Side-chain changes in a minibinder against a Corynebacterium DUF4259 protein

The starting design is a 69-residue minibinder that lays two helices against a largely helical, acidic face of a DUF4259 domain-containing protein from Corynebacterium.

Target sequence: MSTWDDTVFADENNVDFLVECDELDERDLVRALQDACTVALNHATPGDADHTTGLCAATVAAIWAGAPFTSAEVADDHPLIRSHIGACPDSFQEVALQVLDGHLDATGEDAPDGLETYVEALS

Starting binder sequence: SAEKDLRRVFRRSRIFFVEAFDLAEAIEARDPERIAEAADDSERARGFFLEAVREFREHSRERRRRGGN

In silico complex, binder last:
Amino acid sequence: MSTWDDTVFADENNVDFLVECDELDERDLVRALQDACTVALNHATPGDADHTTGLCAATVAAIWAGAPFTSAEVADDHPLIRSHIGACPDSFQEVALQVLDGHLDATGEDAPDGLETYVEALS
Amino acid sequence: SAEKDLRRVFRRSRIFFVEAFDLAEAIEARDPERIAEAADDSERARGFFLEAVREFREHSRERRRRGGN
Repeated sequence: MSTWDDTVFADENNVDFLVECDELDERDLVRALQDACTVALNHATPGDADHTTGLCAATVAAIWAGAPFTSAEVADDHPLIRSHIGACPDSFQEVALQVLDGHLDATGEDAPDGLETYVEALS
Repeated sequence: SAEKDLRRVFRRSRIFFVEAFDLAEAIEARDPERIAEAADDSERARGFFLEAVREFREHSRERRRRGGN
């Protein structure tokens, strides 16, 4: 097993979500990622596909906000992961923080390596 | 696959639901610029949802034709 970003991006549901996002223009991309976070916060239970997708979207926000990541192959396959580094929209960053911070609180001592760094990047 | 198609339909339906709530909040706030933006976002989310439904139906018809040969 590996770091948080390797874990979250390897999930087959999240691979499918990223493939869909690859075809979106900038406006639709940002909106899709932000909405995935909102669904995870308000309309999903941990373990559900919608919650897992929200974790993926929030991790992208953290990377855009400057978090280091190790998933170079995933980022090469999905250019969106690097496309807005340094330019995470504020509203997306805010909802993404709630998603990852909530997940960190829920996992406690069992938190995957690196999750705290992603939460800090969004803070 | 049919499961992948349905997951996409359900994901997009939840996103459309979120956008509809954002529009309702904009209307309650009586903010014309926010209403226009939320209405546009809601309409786009509806379009993506309907696209997923159409693709599911088309793939289901293809599966029946191949399986029913």

On binder helix 1, Lys4, Arg7, Arg8, Arg11, Arg12 and Arg14 form a basic stretch facing target Asp16, Glu20 and Asp50. Further along, Ile15, Phe17 and Val18 rest against target Asp35, His43 and Thr38, respectively. Binder Glu19 and Asp22, with Asp40 and Asp41 from helix 2, meet a basic patch made by target Arg27 and Arg31. Helix 2 also pairs Arg44 with target Asp28 and sets Phe48 against target Leu24 and Asp28.

All structures and binding outcomes here are computed, not measured. Mutations are always in the binder, and each mutant is built on and compared with the reference, meaning the best design so far.

1. The predicted binding outcome for p.Asp22Trp/p.Asp41Leu, compared with the starting reference, is a loss. Both aspartates form salt bridges with target Arg31, and Asp41 also pairs with target Arg27. The mutant cannot be placed reliably on the target. Hydrophobic replacements presumably leave those arginines short of charge partners, though the two effects cannot be separated.

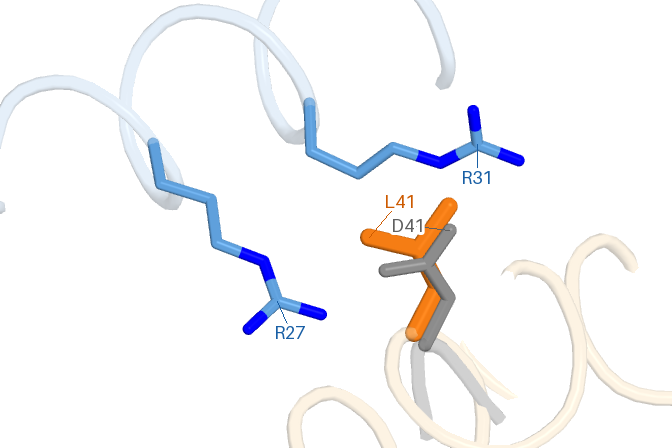
p.Asp41Leu, overlaid on the reference pose near target Arg27 and Arg31, with the old side chain gray, the new one orange and target residues blue. The close-ups each come from a single predicted structure, whose polar contacts are dashed; only those that persist from model to model count as bonds in the text.

2. Predicted binding under p.Phe17Gln is improved. The binder's phenylalanine on helix 1 leans on target His43, whereas glutamine makes no lasting contact. A polar residue may suit this spot better, but the contacts alone do not explain the gain. This mutant becomes the reference.

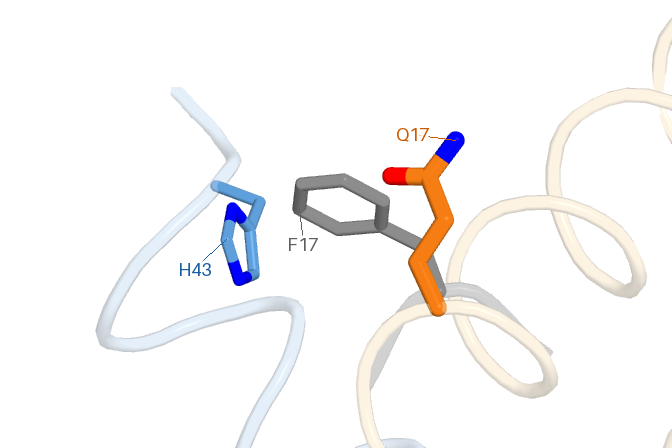
p.Phe17Gln beside target His43.

3. For p.Arg11Asn, the prediction is a large impairment. Arg11 does two jobs on helix 1, lying against target Phe17 and forming a salt bridge with target Glu20. Asparagine is neutral and probably too short for either job, and no dependable binding geometry emerges.

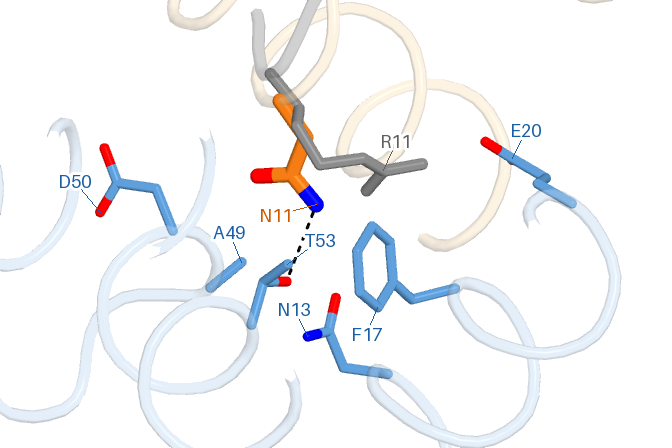
p.Arg11Asn among target Asn13, Phe17, Glu20 and Thr53.

4. For modelled binding, p.Phe48Val is very harmful. The ring on helix 2 covers target Leu24 and Asp28, and with valine the binder's placement becomes uncertain. Hydrophobicity alone seems insufficient: valine has less reach, and its branched beta carbon is less comfortable in a helix.

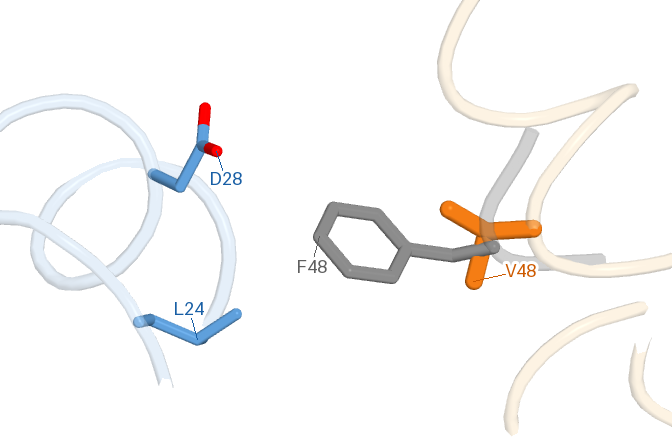
p.Phe48Val opposite target Leu24 and Asp28.

5. The computed outcome for p.Arg11Ala/p.Asp41Asn, relative to the reference, is a loss. The mutations remove the charges that pair Arg11 with target Glu20 and Asp41 with target Arg27 and Arg31, and the resulting complex is poorly defined. Asparagine keeps roughly the shape of aspartate but cannot form a salt bridge. Either change could contribute.

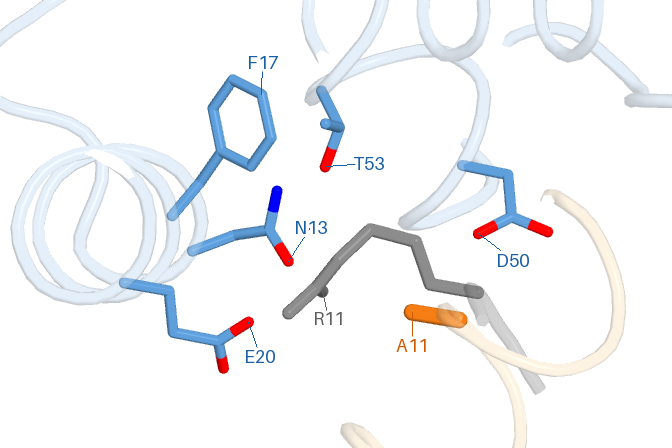
p.Arg11Ala with target Asn13, Phe17, Glu20 and Asp50.

6. Binding under p.Arg8Ser/p.Val18Tyr is predicted to be severely impaired. In the reference, Arg8 lies along target Glu20 and Val18 fits against target Thr38; the mutant has no trustworthy pose. Serine removes positive charge near an acidic surface, while tyrosine may be too large for the valine's space.

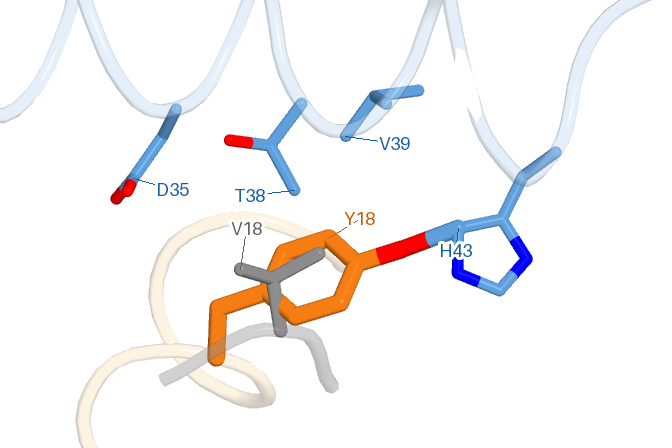
p.Val18Tyr near target Asp35, Thr38, Val39 and His43.

7. For p.Ile15Thr/p.Asp40Gln, the prediction is an improvement. Threonine keeps the isoleucine's contact with target Asp35, while glutamine gives up the aspartate's salt bridge and only grazes target Arg27. That bridge appears dispensable, but no new contact accounts for the gain, and neither mutation can be credited alone. Both enter the reference.

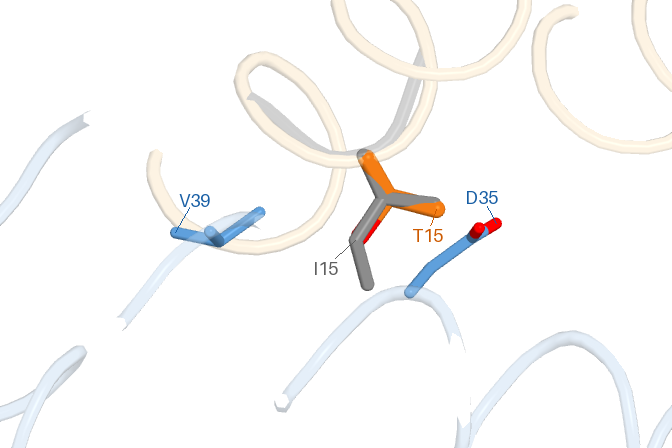
p.Ile15Thr next to target Asp35 and Val39.

8. For expected binding, p.Arg11Thr/p.Gln17Tyr is very harmful. Binder Gln17 only brushes target His43, whereas Arg11 engages target Phe17 and Glu20. The mutant does not settle into a clear pose. Losing the arginine is a plausible cause given mutant 3, although the tyrosine may add to the damage.

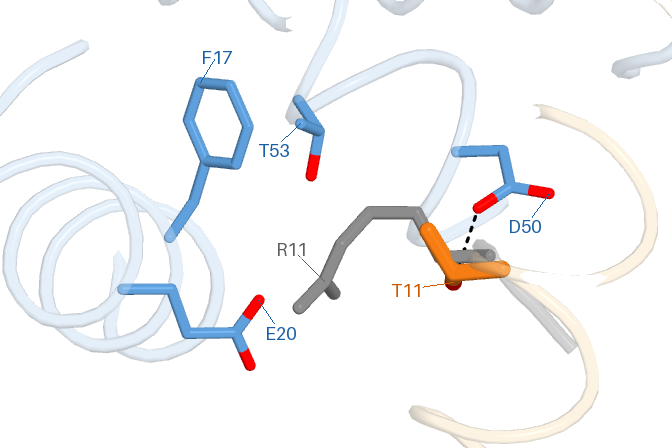
p.Arg11Thr facing target Phe17, Glu20, Asp50 and Thr53.

9. Against the reference, the predicted outcome for p.Arg12Trp is a gain. This helix 1 position trades a salt bridge with target Glu20 for contact with target Leu24. Elsewhere, binder Arg11 gains a hydrogen bond to target Asn13, Val18 reaches target Asp35, and Arg44 pairs with target Asp25. Since Arg11 already supplies Glu20 with a charge partner, a broad ring covering nonpolar surface may be worth more than another arginine. Trp12 is carried forward.

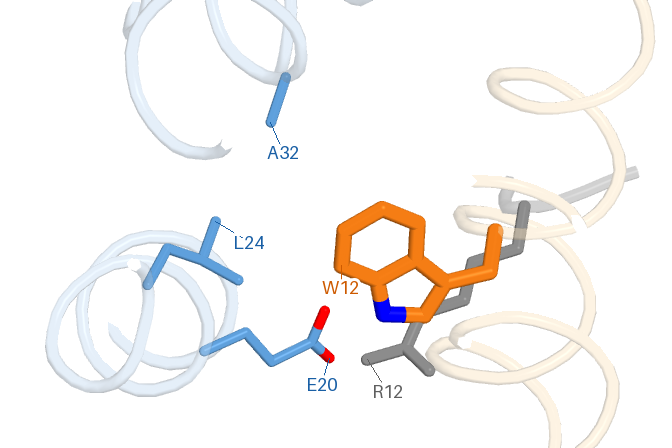
p.Arg12Trp alongside target Glu20, Leu24 and Ala32.

10. Modelled binding under p.Val18His is greatly impaired. Valine sits against target Asp35 and Thr38, and histidine leaves the binder without a convincing placement. A larger, more polar ring probably fits badly here, which would also be consistent with the tyrosine in mutant 6.

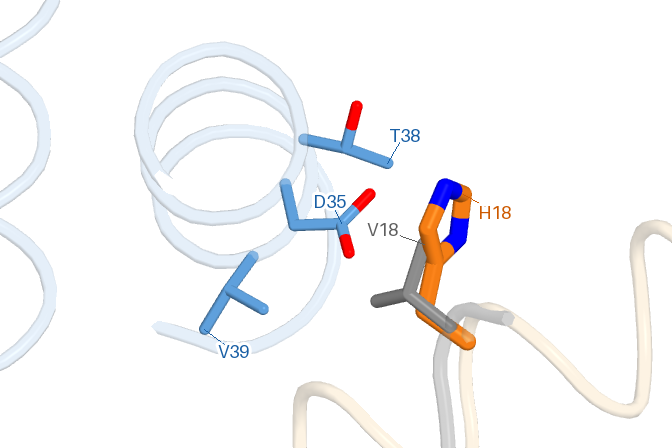
p.Val18His against target Asp35, Thr38 and Val39.

11. For p.Arg7Val, the prediction is a probable wash. The salt bridge to target Asp16 disappears, and valine makes only glancing contact with target Asn13 and Ala49. Binder Arg11 also loses its hydrogen bond to target Asn13. New salt bridges from binder Lys4 to target Glu12 and from binder Arg8 to target Glu20 may compensate. The reference keeps Arg7.

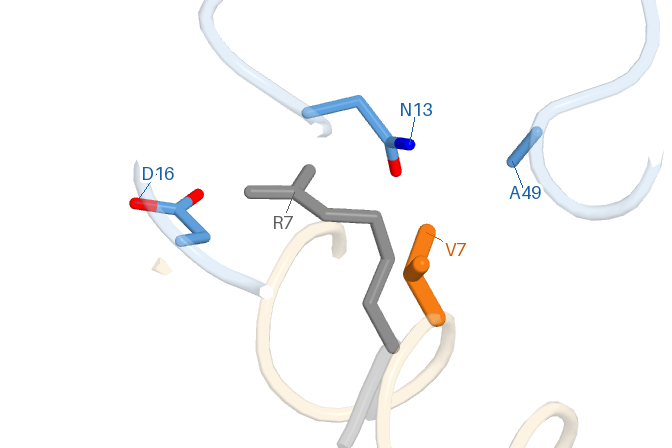
p.Arg7Val near target Asn13, Asp16 and Ala49.

12. For computed binding, p.Arg14Asn/p.Asp41Tyr is very harmful. Asn14 still touches target Val39, but offers target Asp50 a hydrogen bond in place of a salt bridge. Tyr41 lies against target Arg27 and Arg31 without the aspartate's charge pairing. Binder Glu19 gains some packing against target Arg31, yet the result suggests that contact alone cannot replace complementary charges.

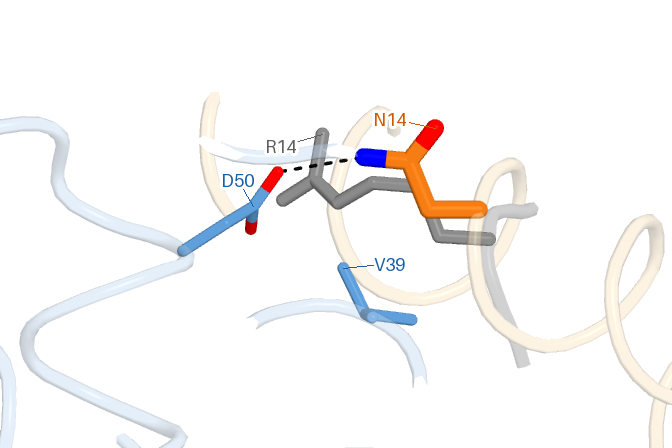
p.Arg14Asn beside target Val39 and Asp50.

13. The predicted outcome for p.Asp41Gly, compared with the reference, is a large loss. Glycine forfeits the salt bridges to target Arg27 and Arg31 and scarcely reaches the latter. Binder Glu37 picks up a bridge to target Arg31, and Gln40 a hydrogen bond to target Arg27, without rescuing the mutant. This isolates Asp41 as important, although glycine may loosen helix 2 as well as removing the charge.

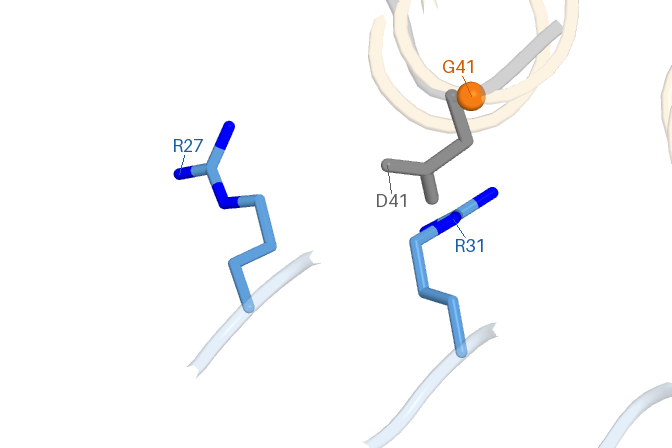
p.Asp41Gly opposite target Arg27 and Arg31.

14. Binding under p.Lys4Ala/p.Asp41Lys is expected to be badly impaired. Alanine cannot keep the salt bridge from Lys4 to target Asp16, and lysine puts a positive charge where Asp41 meets target Arg27 and Arg31. Repulsion is a reasonable inference, but the modelled complex is too uncertain to show it.

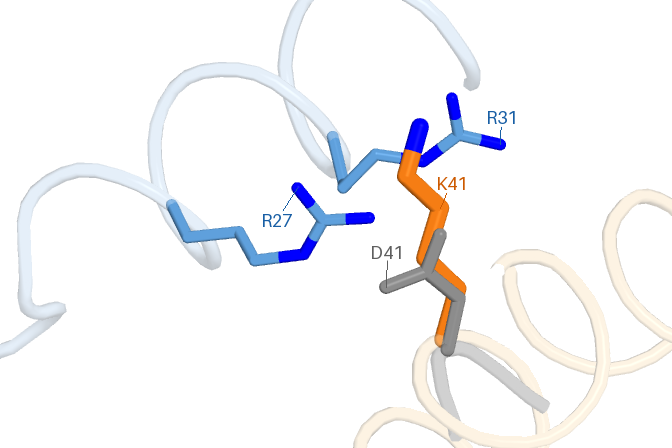
p.Asp41Lys, overlaid on the reference pose beside target Arg27 and Arg31.

15. For p.Lys4Asn/p.Arg8Ile, the prediction is a large impairment. Lys4 pairs with target Asp16 and Arg8 rests on target Glu20, while their replacements cannot be located with any assurance. Removing both positive charges from the start of helix 1 probably weakens its attraction to this acidic stretch.

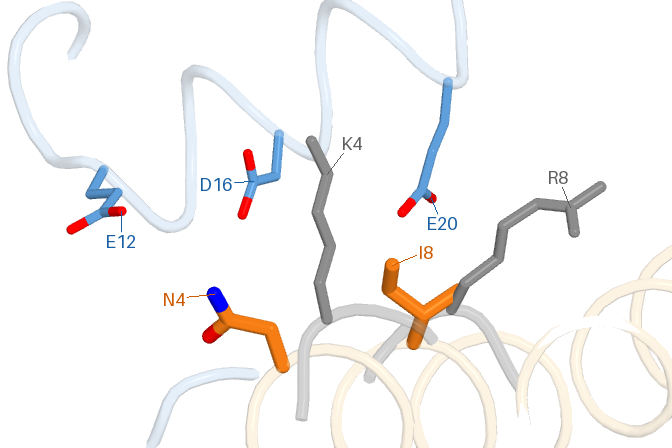
p.Lys4Asn/p.Arg8Ile along target Glu12, Asp16 and Glu20.

16. For predicted binding, p.Arg7Gln/p.Arg8Ile is very harmful. Gln7 loses the salt bridge to target Asp16 and finds no stable partner, while Ile8 maintains contact with target Glu20. Because losing Arg7 alone is tolerated in mutant 11, the cause may be the combined loss of charge or the isoleucine itself, which also appears in mutant 15.

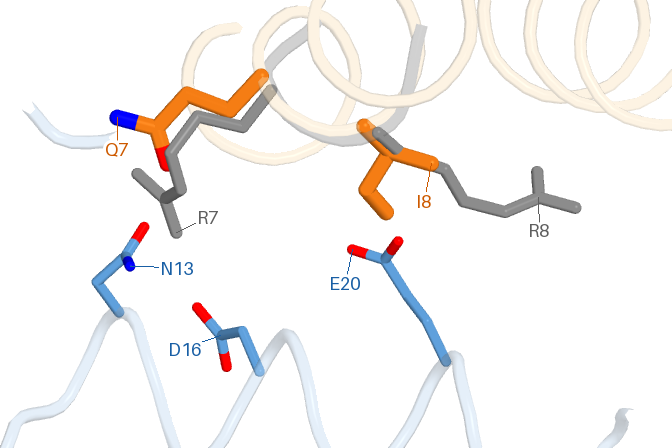
p.Arg7Gln/p.Arg8Ile with target Asn13, Asp16 and Glu20.

17. Relative to the reference, the computed outcome for p.Phe10Leu/p.Thr15Ile is a large gain. Neither residue at position 10 makes sustained contact with the target, and position 15, back to its starting isoleucine, still rests on target Asp35. Nearby, binder Arg11 gains packing and a hydrogen bond with target Thr53, while Trp12 leaves target Leu24 and hydrogen bonds to target Glu20. Helix 1 may be seating itself better, though which mutation is responsible remains open. Both are carried forward.

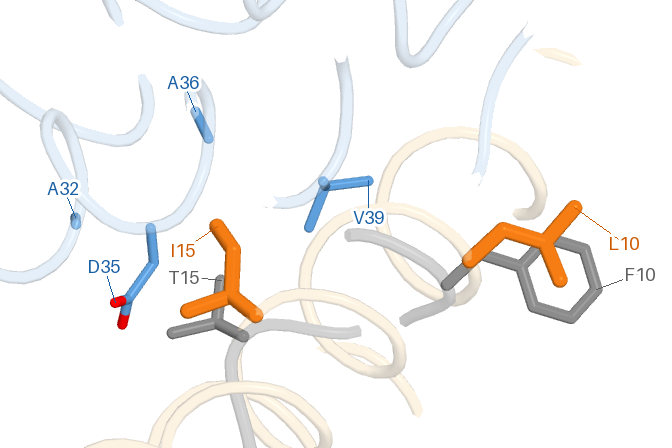
p.Phe10Leu/p.Thr15Ile with target Ala32, Asp35, Ala36 and Val39.

18. Predicted binding under p.Arg11Thr/p.Arg14Trp is severely impaired. Arg11 now engages target Asn13, Phe17, Glu20 and Thr53, while Arg14 touches target Val39 and pairs with target Asp50. The mutant yields no reliable arrangement, probably because neither replacement offers arginine's flexible reach and charged tip.

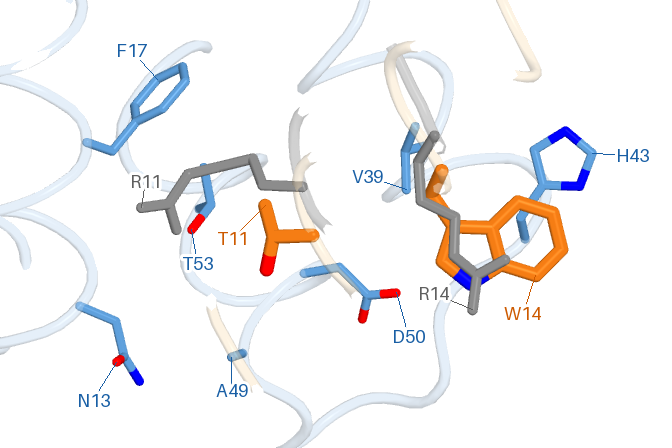
p.Arg11Thr/p.Arg14Trp among target Asn13, Phe17, Val39, Asp50 and Thr53.

19. For p.Arg8His, the prediction is a probable wash. Histidine lies against target Glu20 as arginine does, suggesting that a full positive charge is unnecessary here while the neighboring basic residues remain. The reference keeps Arg8.

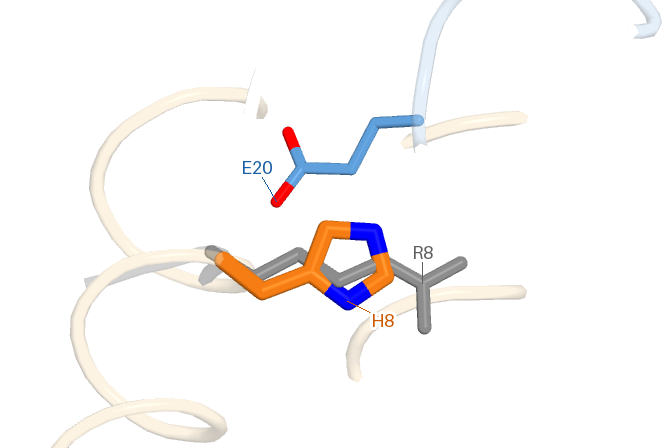
p.Arg8His next to target Glu20.

The best design overall is mutant 17, which differs from the start by p.Phe10Leu/p.Arg12Trp/p.Phe17Gln/p.Asp40Gln. Its predicted binding is far better than that of the starting design, and its interface is modelled with confidence.

Final binder sequence: SAEKDLRRVLRWSRIFQVEAFDLAEAIEARDPERIAEAAQDSERARGFFLEAVREFREHSRERRRRGGN

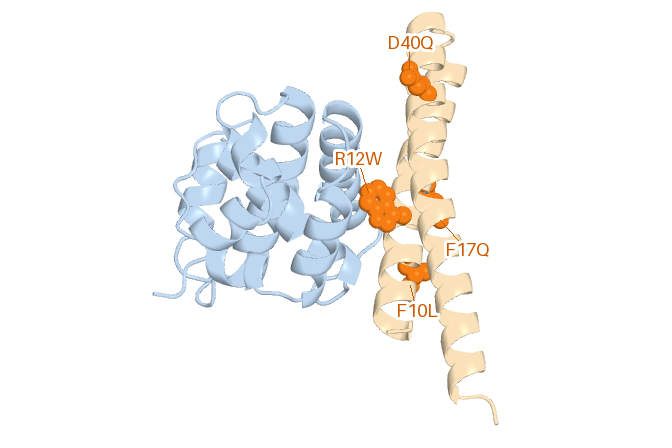
The whole final complex, with the target pale blue, the binder pale orange and side chains that differ from the start shown as orange spheres.

The predictions favor a binder that matches this target's charges patch by patch. The clearest requirements are a long, basic Arg11 reaching target Phe17 and Glu20, and an acidic Asp41 meeting target Arg27 and Arg31. Binder Lys4, Arg14 and Asp22 also look worth keeping for target Asp16, Asp50 and Arg31, respectively, though the evidence for them comes only from paired mutations.

For shape, the predictions favor a compact Val18 against target Asp35 and Thr38, a large aromatic Phe48 over target Leu24 and Asp28, and Trp12 against target Glu20 and Ala32. Glutamine is preferred to phenylalanine at binder position 17, Leu10 and Ile15 are favored as a pair, and position 40 does not appear to need a charge.

The changes to avoid, on these predictions, are shortening Arg11, neutralizing or reversing Asp41, putting a ring at position 18 and shrinking Phe48. Binder positions 7 and 8 each tolerate a substitution tested alone, but every mutant that removes two positive charges from helix 1 is predicted to bind far worse.